The starting design is a 91-residue helical minibinder that sits against a DUF3298 domain-containing protein from Eikenella.

Target: MRIRLLPLVSALLLAACGQPAADSPNTASSASDTGTASQPAAGTTAPVLATASRDFFRQKRCVQKNDYCAETSLTLPDTGQAWLDQLLKQKLYESYSTKEKPVRNDEELRQAYQQIQNDLYEIVQYSAEEKSALGQYNNQTDQVHFLYQRGNTAVFEFSHDEYTGGAHGQYSSRYLMVDLNKQQALGLQDIIRPGQQGKLKEKLKEAYDQYQQQCSCLNGKPELTENFIFSTDGIEFRYPPYEISGFAYGEIKLVVYWNWLEDIIKPEYLWKSPQPSSQQ

Starting design: MSKELLSFMKFLIERMGDEKDKERVSELFDEILETELTAEELEEVAEKVGAEGSPLIRAFEKVLIALFEHYDDDYEEFKKKIQELKEYLEK

Structure prediction before any mutation:
Amino acid sequence: MRIRLLPLVSALLLAACGQPAADSPNTASSASDTGTASQPAAGTTAPVLATASRDFFRQKRCVQKNDYCAETSLTLPDTGQAWLDQLLKQKLYESYSTKEKPVRNDEELRQAYQQIQNDLYEIVQYSAEEKSALGQYNNQTDQVHFLYQRGNTAVFEFSHDEYTGGAHGQYSSRYLMVDLNKQQALGLQDIIRPGQQGKLKEKLKEAYDQYQQQCSCLNGKPELTENFIFSTDGIEFRYPPYEISGFAYGEIKLVVYWNWLEDIIKPEYLWKSPQPSSQQ
Amino acid sequence: MSKELLSFMKFLIERMGDEKDKERVSELFDEILETELTAEELEEVAEKVGAEGSPLIRAFEKVLIALFEHYDDDYEEFKKKIQELKEYLEK
């Protein structure tokens, strides 16, 4: 038996940092109140973000009344900070942009979601005509969640959930940390002390080995990923299904605890009081 | 039942406008034809390919798994159907 492995490519990936257009301060809004949240002052506490959300796109189309349906949706946060809301949308533009169909603004993003909905609806129409249960329900649900704010850092989850028939759907989450004072997305380069990336990789490998010892489920490599968040425990590196394990094991979370990070992470991003007993 | 599944897969192929999706499907066909996959191996490969593609390739992957299940004990007959679909894709 000859087995050829197909190349693995992450399903839905969002760029975490370095976007020049995402650094547009509130000047683009030019309305009276939009500039107050961007004051660059040493020691200034960032504003408390609003927790509201709103539908950006939502369509559901059915045939044979409600027997065969296609549904597509995108939900976005409304943080009260126009620059931040735009930064989050810019990440989605990048995710859905292709060489053939660039996505550069809200209208083009809506067109990308409209095309997804049209594709799902065509599958549903065919299935209804053929009386096939296999394509009866097709949907995609995307959400950008505001997870939490800790001082000057905010964390967002870009979730993707889909079902196109069969025994199960597919899902993934990507995370984005934002420095509210600097008004920028945070990548590993922004939080790691100079010269300390090697130590962080060593701690990640230790977390990988411990996780593998408990589950015997990992089949990838413990590479540093930009898909990380801070928690009370430490830095949580998140790996969507298929990245370092099979689908049945879900999203893999590898934690590097705060007590190992004092020498590795810049002081302004340290949590100071890790709680290791929260691992259960 | 097999005729319905093949027609569904041909419908999905006709609707694929993205050359990347067609390349993914062609590579998946080649893997099936060159290697006798178990059910678990086929599902993993097909779902990884579908996760990277449009809704059409994702639906294609689900119908492909159903076709394989239809021919569960007869991999050679499954390969014949895959060869037919590969020829259709190359039209």
């Amino acid at each position: 038996m000859r087995i050829r492995l197909l190349p693995l490519v992450s399903a839905l990936l969002l760029a975490a940092c370095g976007q020049p257009a995402a650094d547009s301060p509130n000047t683009a809004s030019s309305a009276s109140d939009t500039g107050t949240a961007s004051q660059p002052a040493a020691g200034t506490t960032a504003p408390v973000l609003a927790t509201a959300s709103r539908d950006f796109f939502r369509q559901k189309r059915c045939v044979q009344k409600n027997d065969y349906c296609a549904e597509t949706s995108l939900t976005l946060p409304d943080t009260g900070q126009a620059w931040l809301d735009q930064l989050l949308k810019q990440k989605l533009y990048e995710s859905y942009s292709t060489k053939e169909k660039p996505v550069r603004n809200d209208e083009e993003l809506r067109q990308a979601y409209q095309q997804i909905q049209n594709d799902l609806y065509e599958i549903v129409q065919y299935s209804a005509e053929e009386k096939s249960a296999l394509g009866q329900y097709n949907n995609q649900t995307d959400q950008v969640h505001f997870l939490y704010q800790r001082g000057n850092t905010a964390v967002f989850e870009f979730s993707h959930d889909e079902y196109t028939g069969g025994a199960h759907g597919q899902y993934s989450s990507r995370y984005l940390m934002v420095d509210l004072n600097k008004q920028q997305a945070l990548g590993l380069q922004d939080i790691i002390r100079p010269g300390q990336q090697g130590k962080l990789k060593e701690k990640l490998k230790e977390a990988y080995d411990q996780y593998q010892q408990q589950c015997s489920c990992l089949n990838g490599k413990p590479e540093l990923t930009e898909n990380f968040i801070f928690s009370t425990d430490g830095i949580e590196f998140r790996y969507p299904p298929y990245e370092i394990s099979g689908f049945a094991y879900g999203e893999i979370k590898l934690v590097v605890y705060w007590n190992w990070l004092e020498d590795i992470i810049k002081p302004e991003y340290l949590w100071k009081s890790p709680q290791p007993s929260s691992q259960q | 039942m097999s005729k319905e599944l093949l027609s569904f897969m041909k419908f999905l192929i006709e609707r694929m406008g993205d050359e990347k999706d067609k390349e993914r499907v062609s590579e998946l066909f080649d893997e099936i034809l060159e290697t006798e996959l178990t059910a678990e191996e086929l599902e993993e490969v097909a779902e990884k390919v579908g996760a990277e593609g449009s809704p059409l390739i994702r639906a294609f992957e689900k119908v492909l798994i159903a076709l394989f299940e239809h021919y569960d004990d007869d991999y050679e007959e499954f390969k014949k159907k895959i060869q037919e679909l590969k020829e259709y894709l190359e039209k």

The binder's first and fourth helices meet a target helix carrying D119, E122, I123 and Y126. The fourth also reaches the target loops around L134 and G165, while the third lies against target Y242. All structures and binding effects here come from prediction, with none measured in a laboratory. Each variant is compared with the parent sequence, the best design up to that point.

The first variant pairs F11I, at a ring resting on target Y126, with V63L, at a valine touching target L134. It ranks far lower. No reliable pose emerges, so the contacts cannot tell us which edit is responsible.

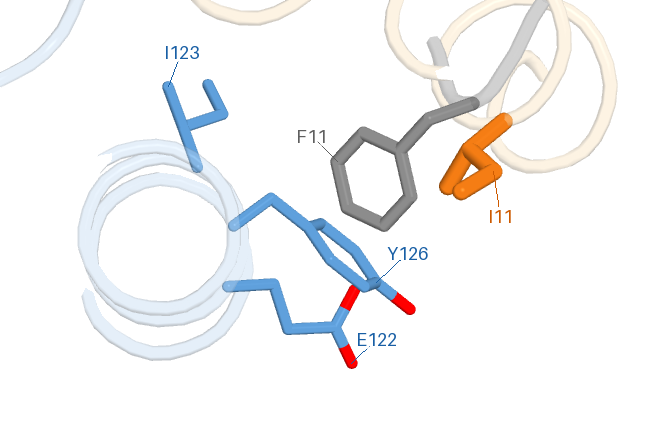
F11I near target E122, I123 and Y126, with the old side chain gray, the new one orange and target residues blue. Each close-up shows one of several predicted models, with close polar atoms joined by dashes; the text goes by what most predictions agree on, which may be fewer bonds.

R15K alters a salt bridge partner of target E122, and L56H replaces a leucine lying against target D119 and I123. The pair is predicted to bind more tightly and becomes the parent sequence. K15 keeps the salt bridge, while H56 retains the packing and adds a hydrogen bond to E122. Histidine probably suits this partly acidic, partly greasy surface, though the edits are not tested separately.

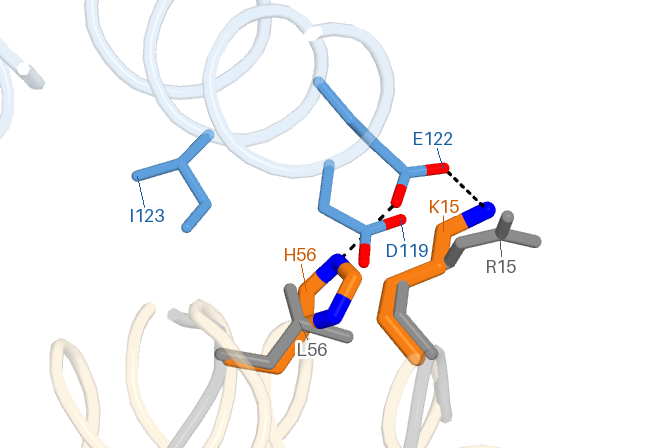
L56H and R15K beside target D119, E122 and I123.

Next, F11K replaces the ring now touching target E122 and Y126, and E43D shortens a side chain grazing target H168 and Y242. This scores far below the parent sequence. K11 forms salt bridges with target E129 and E130, but the binder shifts and its F8 and L12 leave target I123. The new charge pairs apparently cannot repay the lost hydrophobic packing.

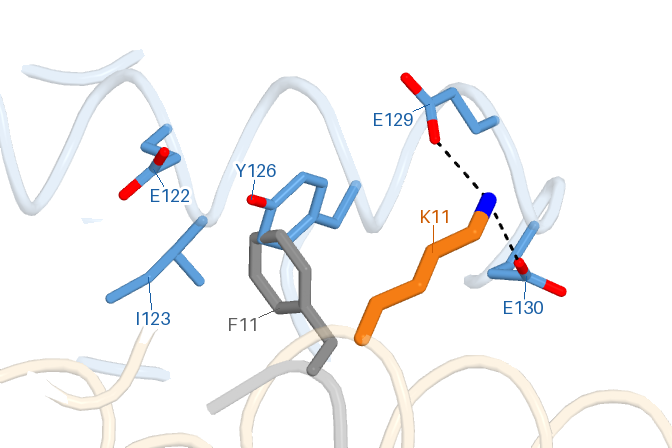
F11K with target E122, Y126, E129 and E130.

E34Q changes a residue with no steady target contact, while H56I removes the histidine bonded to target E122. The variant ranks lower. I56 still lies against target D119 and I123 but cannot make the hydrogen bond, which supports a role for polarity here.

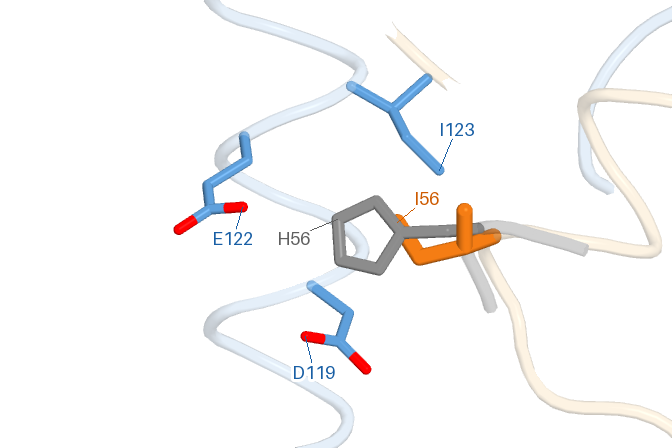
H56I against target D119, E122 and I123.

F11V, K15Y and H56Y replace residues gathered around target E122, and V45W enlarges one touching target L6. Together they are predicted to be severely damaging. The model finds no convincing pose; losing the salt bridge and F11 ring while adding bulk elsewhere offers several possible causes.

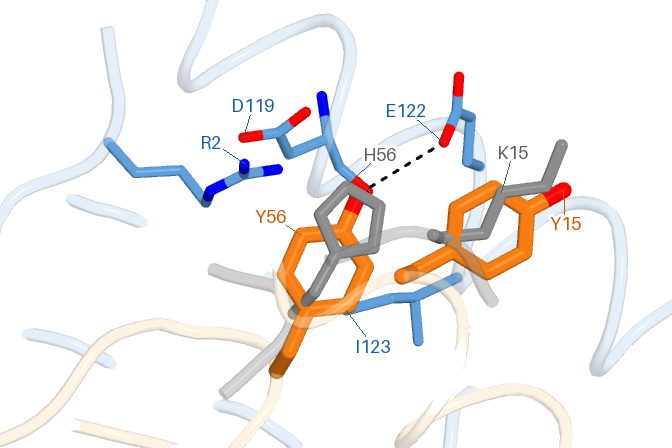
H56Y and K15Y near target D119, E122 and I123.

F8N replaces a ring nestled among target I123, Y126, L134 and G135, and L12V shortens another contact with I123. Predicted binding is much weaker. N8 hydrogen bonds to Y126 and touches L134, but neither new residue reaches I123, so the hydrophobic patch is probably left underfilled.

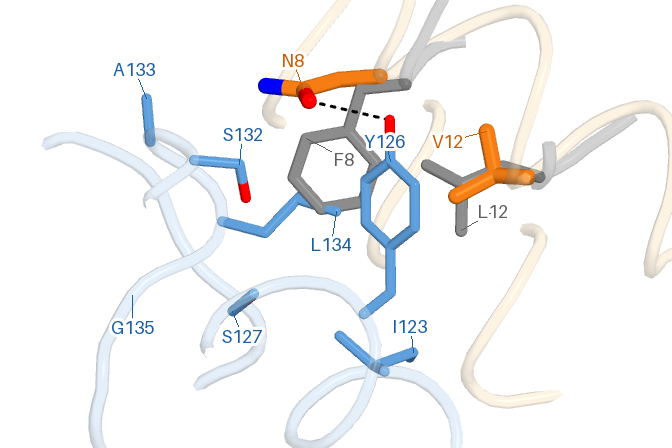
F8N and L12V with target I123, Y126, L134 and G135.

T35V changes a loop residue off the interface, and P55F replaces a proline set against target I116, D119 and L120. The result scores below the parent sequence. F55 reaches target I123 and T164 but leaves I116, and binder H56 loses its hold on target E122 and I123. The large ring seems to displace its neighbor.

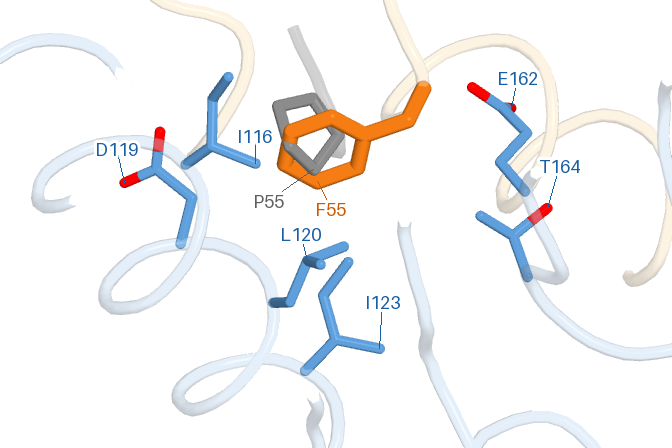
P55F among target I116, D119, L120, I123 and T164.

On the fourth helix, R58K changes the salt bridge partner of target E162, A59N a contact with target I123, and K62Q a residue bonded to the target H168 backbone; H70E lies off the interface. The set is predicted to stabilize the complex and is carried forward. K58 keeps the salt bridge, and Q62 gives up the backbone bond but lies along target G165 and G166. N59 adds packing on target T164 and a hydrogen bond to target N138, a plausible but unisolated source of the gain.

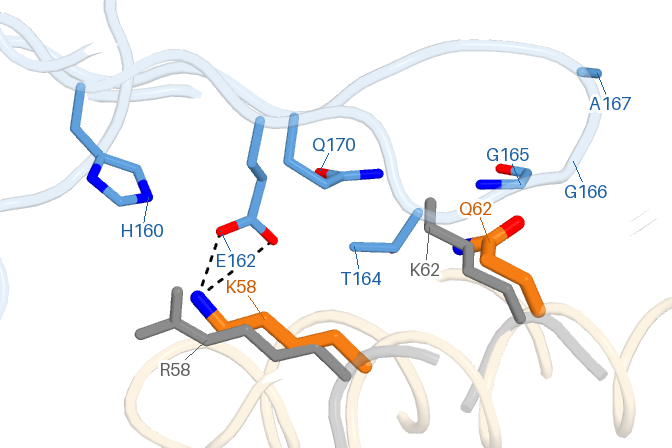
R58K and K62Q near target E162, T164, G165 and G166.

R24Q and E41Y alter residues without steady contacts, E43R one skimming target H168, and E44Y one resting on target Y242. The variant ranks far lower. Y44 bonds to the Y242 backbone, yet the binder shifts, loosening contacts with target G135, L134 and T164. Removing so much negative charge from the third helix may disturb its placement.

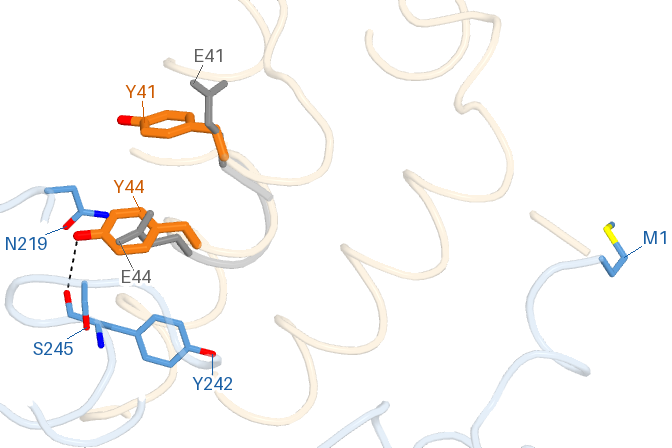
E44Y and E41Y near target N219 and Y242.

S7K lengthens a residue just brushing target Y126, and E19P changes one outside the interface. The pair is predicted to be tolerated, with no real gain, so the parent sequence stays. K7 forms a salt bridge with target E130, perhaps offset by contacts lost elsewhere.

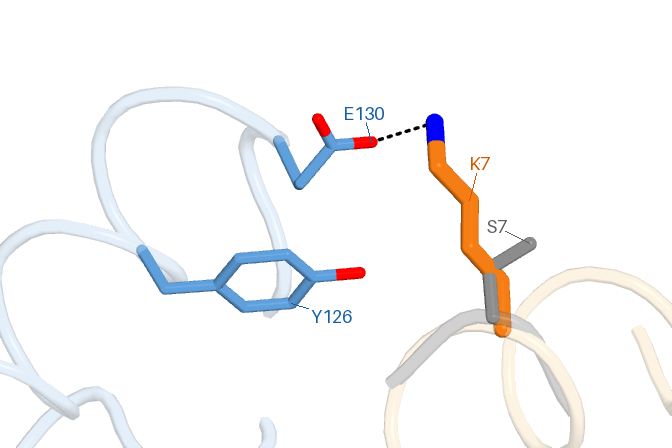
S7K beside target Y126 and E130.

K15Y and H56N replace partners of target E122, N59S shortens the partner of target N138, and E31A trims a faint contact with target R4. This scores far below the parent sequence. There is no trustworthy pose to inspect, although disturbing so many polar contacts together is a likely cause.

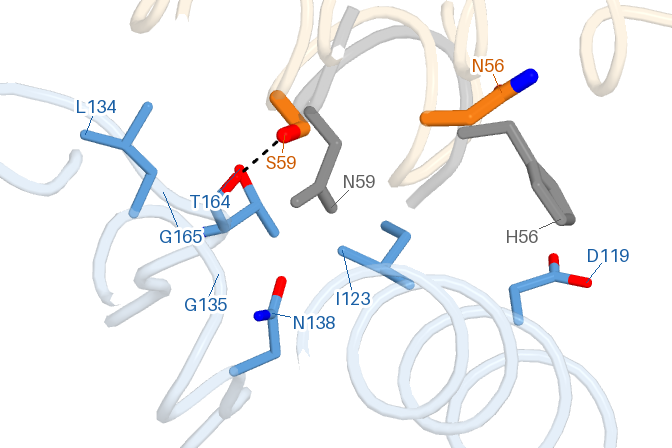
N59S and H56N near target D119, I123, N138 and T164.

G17K changes a loop residue with no steady contact, and V63M lengthens the side chain on target L134. This variant ranks higher and becomes the parent sequence. M63 touches both L134 and target G165, while binder E4 gains contacts with target S132 and L134. Flexible methionine may bridge the two loops well, though K17 could contribute indirectly.

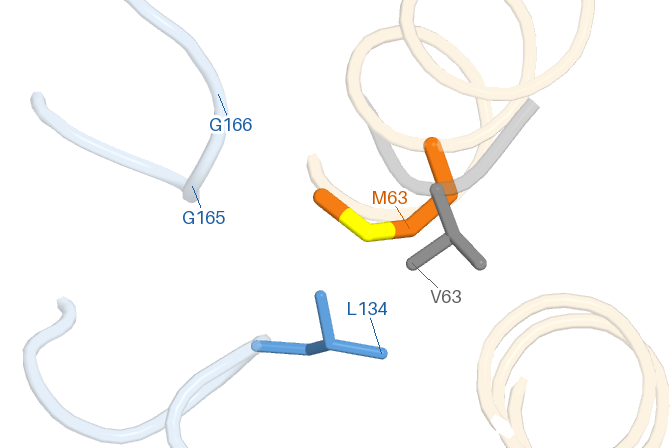
V63M with target L134, G165 and G166.

F8R replaces the ring in the hydrophobic patch, E40D shortens a residue bonded to target N219, E44A trims a contact with target Y242, and G50A alters one grazing target L8. The combination is predicted to bind more weakly. R8 hydrogen bonds to target S127, S132 and the L134 backbone but leaves I123, and D40 loses N219. Polar bonds again seem a poor substitute for the ring.

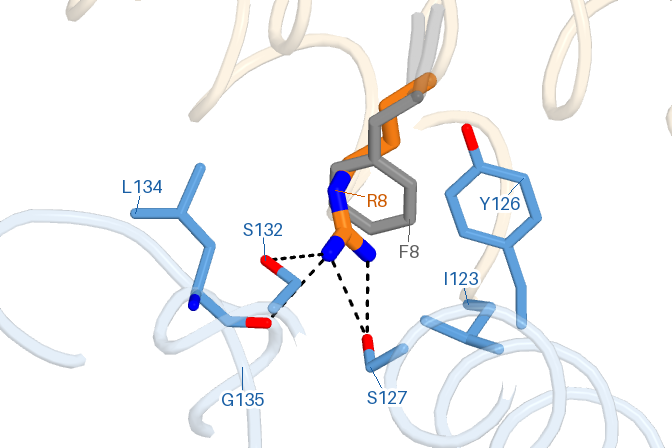
F8R among target I123, Y126, S127, S132 and L134.

E4R changes the partner of target S132, E47Q a residue on target Q170 and Y242, E52K one on target L8, and P55T the proline on target I116. They are predicted to destabilize the complex greatly. R4 and K52 make no steady contact, Q47 leaves Q170, and T55 leaves I116. The cost is probably spread across these losses.

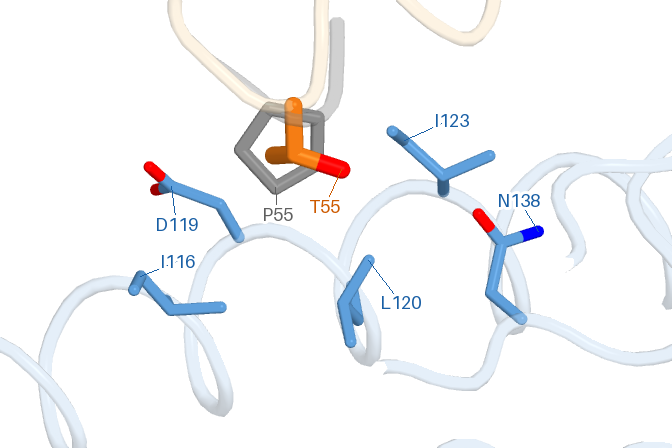
P55T against target I116, D119 and L120.

K3E reverses a charge off the interface, while F8M swaps the ring in the hydrophobic patch for a flexible chain. The variant ranks lower. M8 touches target Y126 and S127 but loses I123, L134 and G135, suggesting that hydrophobicity alone is insufficient.

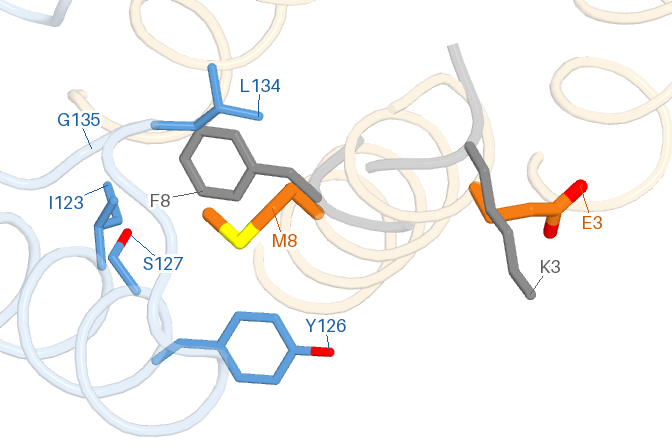
F8M, made alongside K3E, near target I123, Y126, S127 and L134.

The same F8M edit now comes with E47A, which removes an acid touching target Q170 and Y242 and lying close to target E162. Predicted binding is weaker. Any charge repulsion is relieved, but A47 leaves Q170 and M8 again misses target I123 and G135. The shared F8M edit is the likeliest explanation for both methionine results.

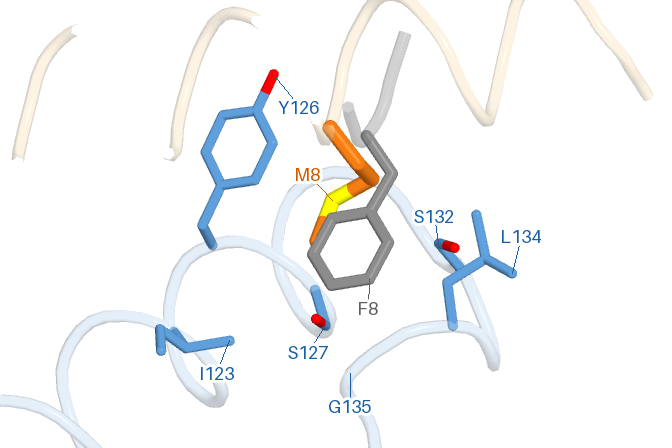
F8M with target I123, Y126, L134 and G135.

V49M lengthens a residue just reaching target L8, and K58R restores arginine opposite target E162. This scores level with the parent sequence, which is retained. M49 makes no steady contact, while R58 keeps the salt bridge and adds hydrogen bonds to target Q140 and T164. Either basic residue seems to serve.

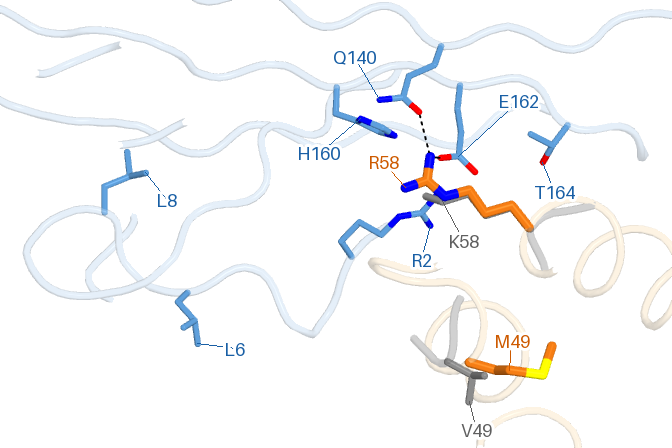
K58R and V49M near target L8, Q140, E162 and T164.

The best design overall carries R15K, G17K, L56H, R58K, A59N, K62Q, V63M and H70E. It ranks far higher than the start, with a confidently predicted interface.

Final design: MSKELLSFMKFLIEKMKDEKDKERVSELFDEILETELTAEELEEVAEKVGAEGSPHIKNFEQMLIALFEEYDDDYEEFKKKIQELKEYLEK

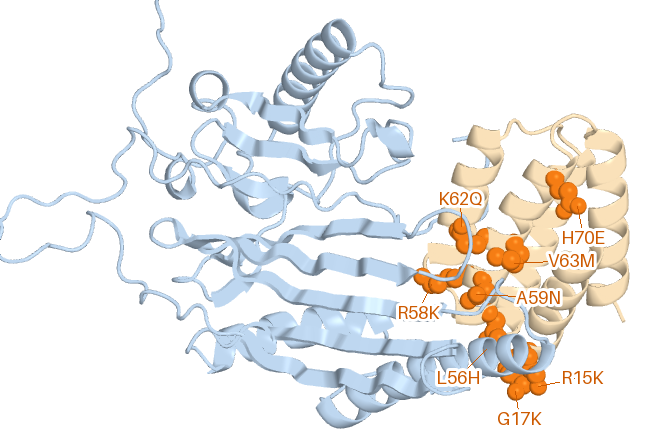
The final complex, with the target pale blue, the binder pale orange and side chains that differ from the start as orange spheres.

For this target, the predictions favor covering its I123, Y126 and L134 with aromatic rings at binder positions 8 and 11, supported by L12, with M63 reaching between target L134 and G165. They favor compact P55 against target I116 and L120, K15 and the hydrogen-bonding H56 at target E122, lysine or arginine at binder 58 opposite target E162, and N59 reaching target N138. The third helix's glutamates near target N219 and Y242 appear worth keeping. Since every variant combines edits, these preferences remain inferences. The predictions argue against trading the rings for smaller, flexible or charged side chains, crowding position 55, or adding salt bridges and hydrogen bonds at the expense of packing on target I123.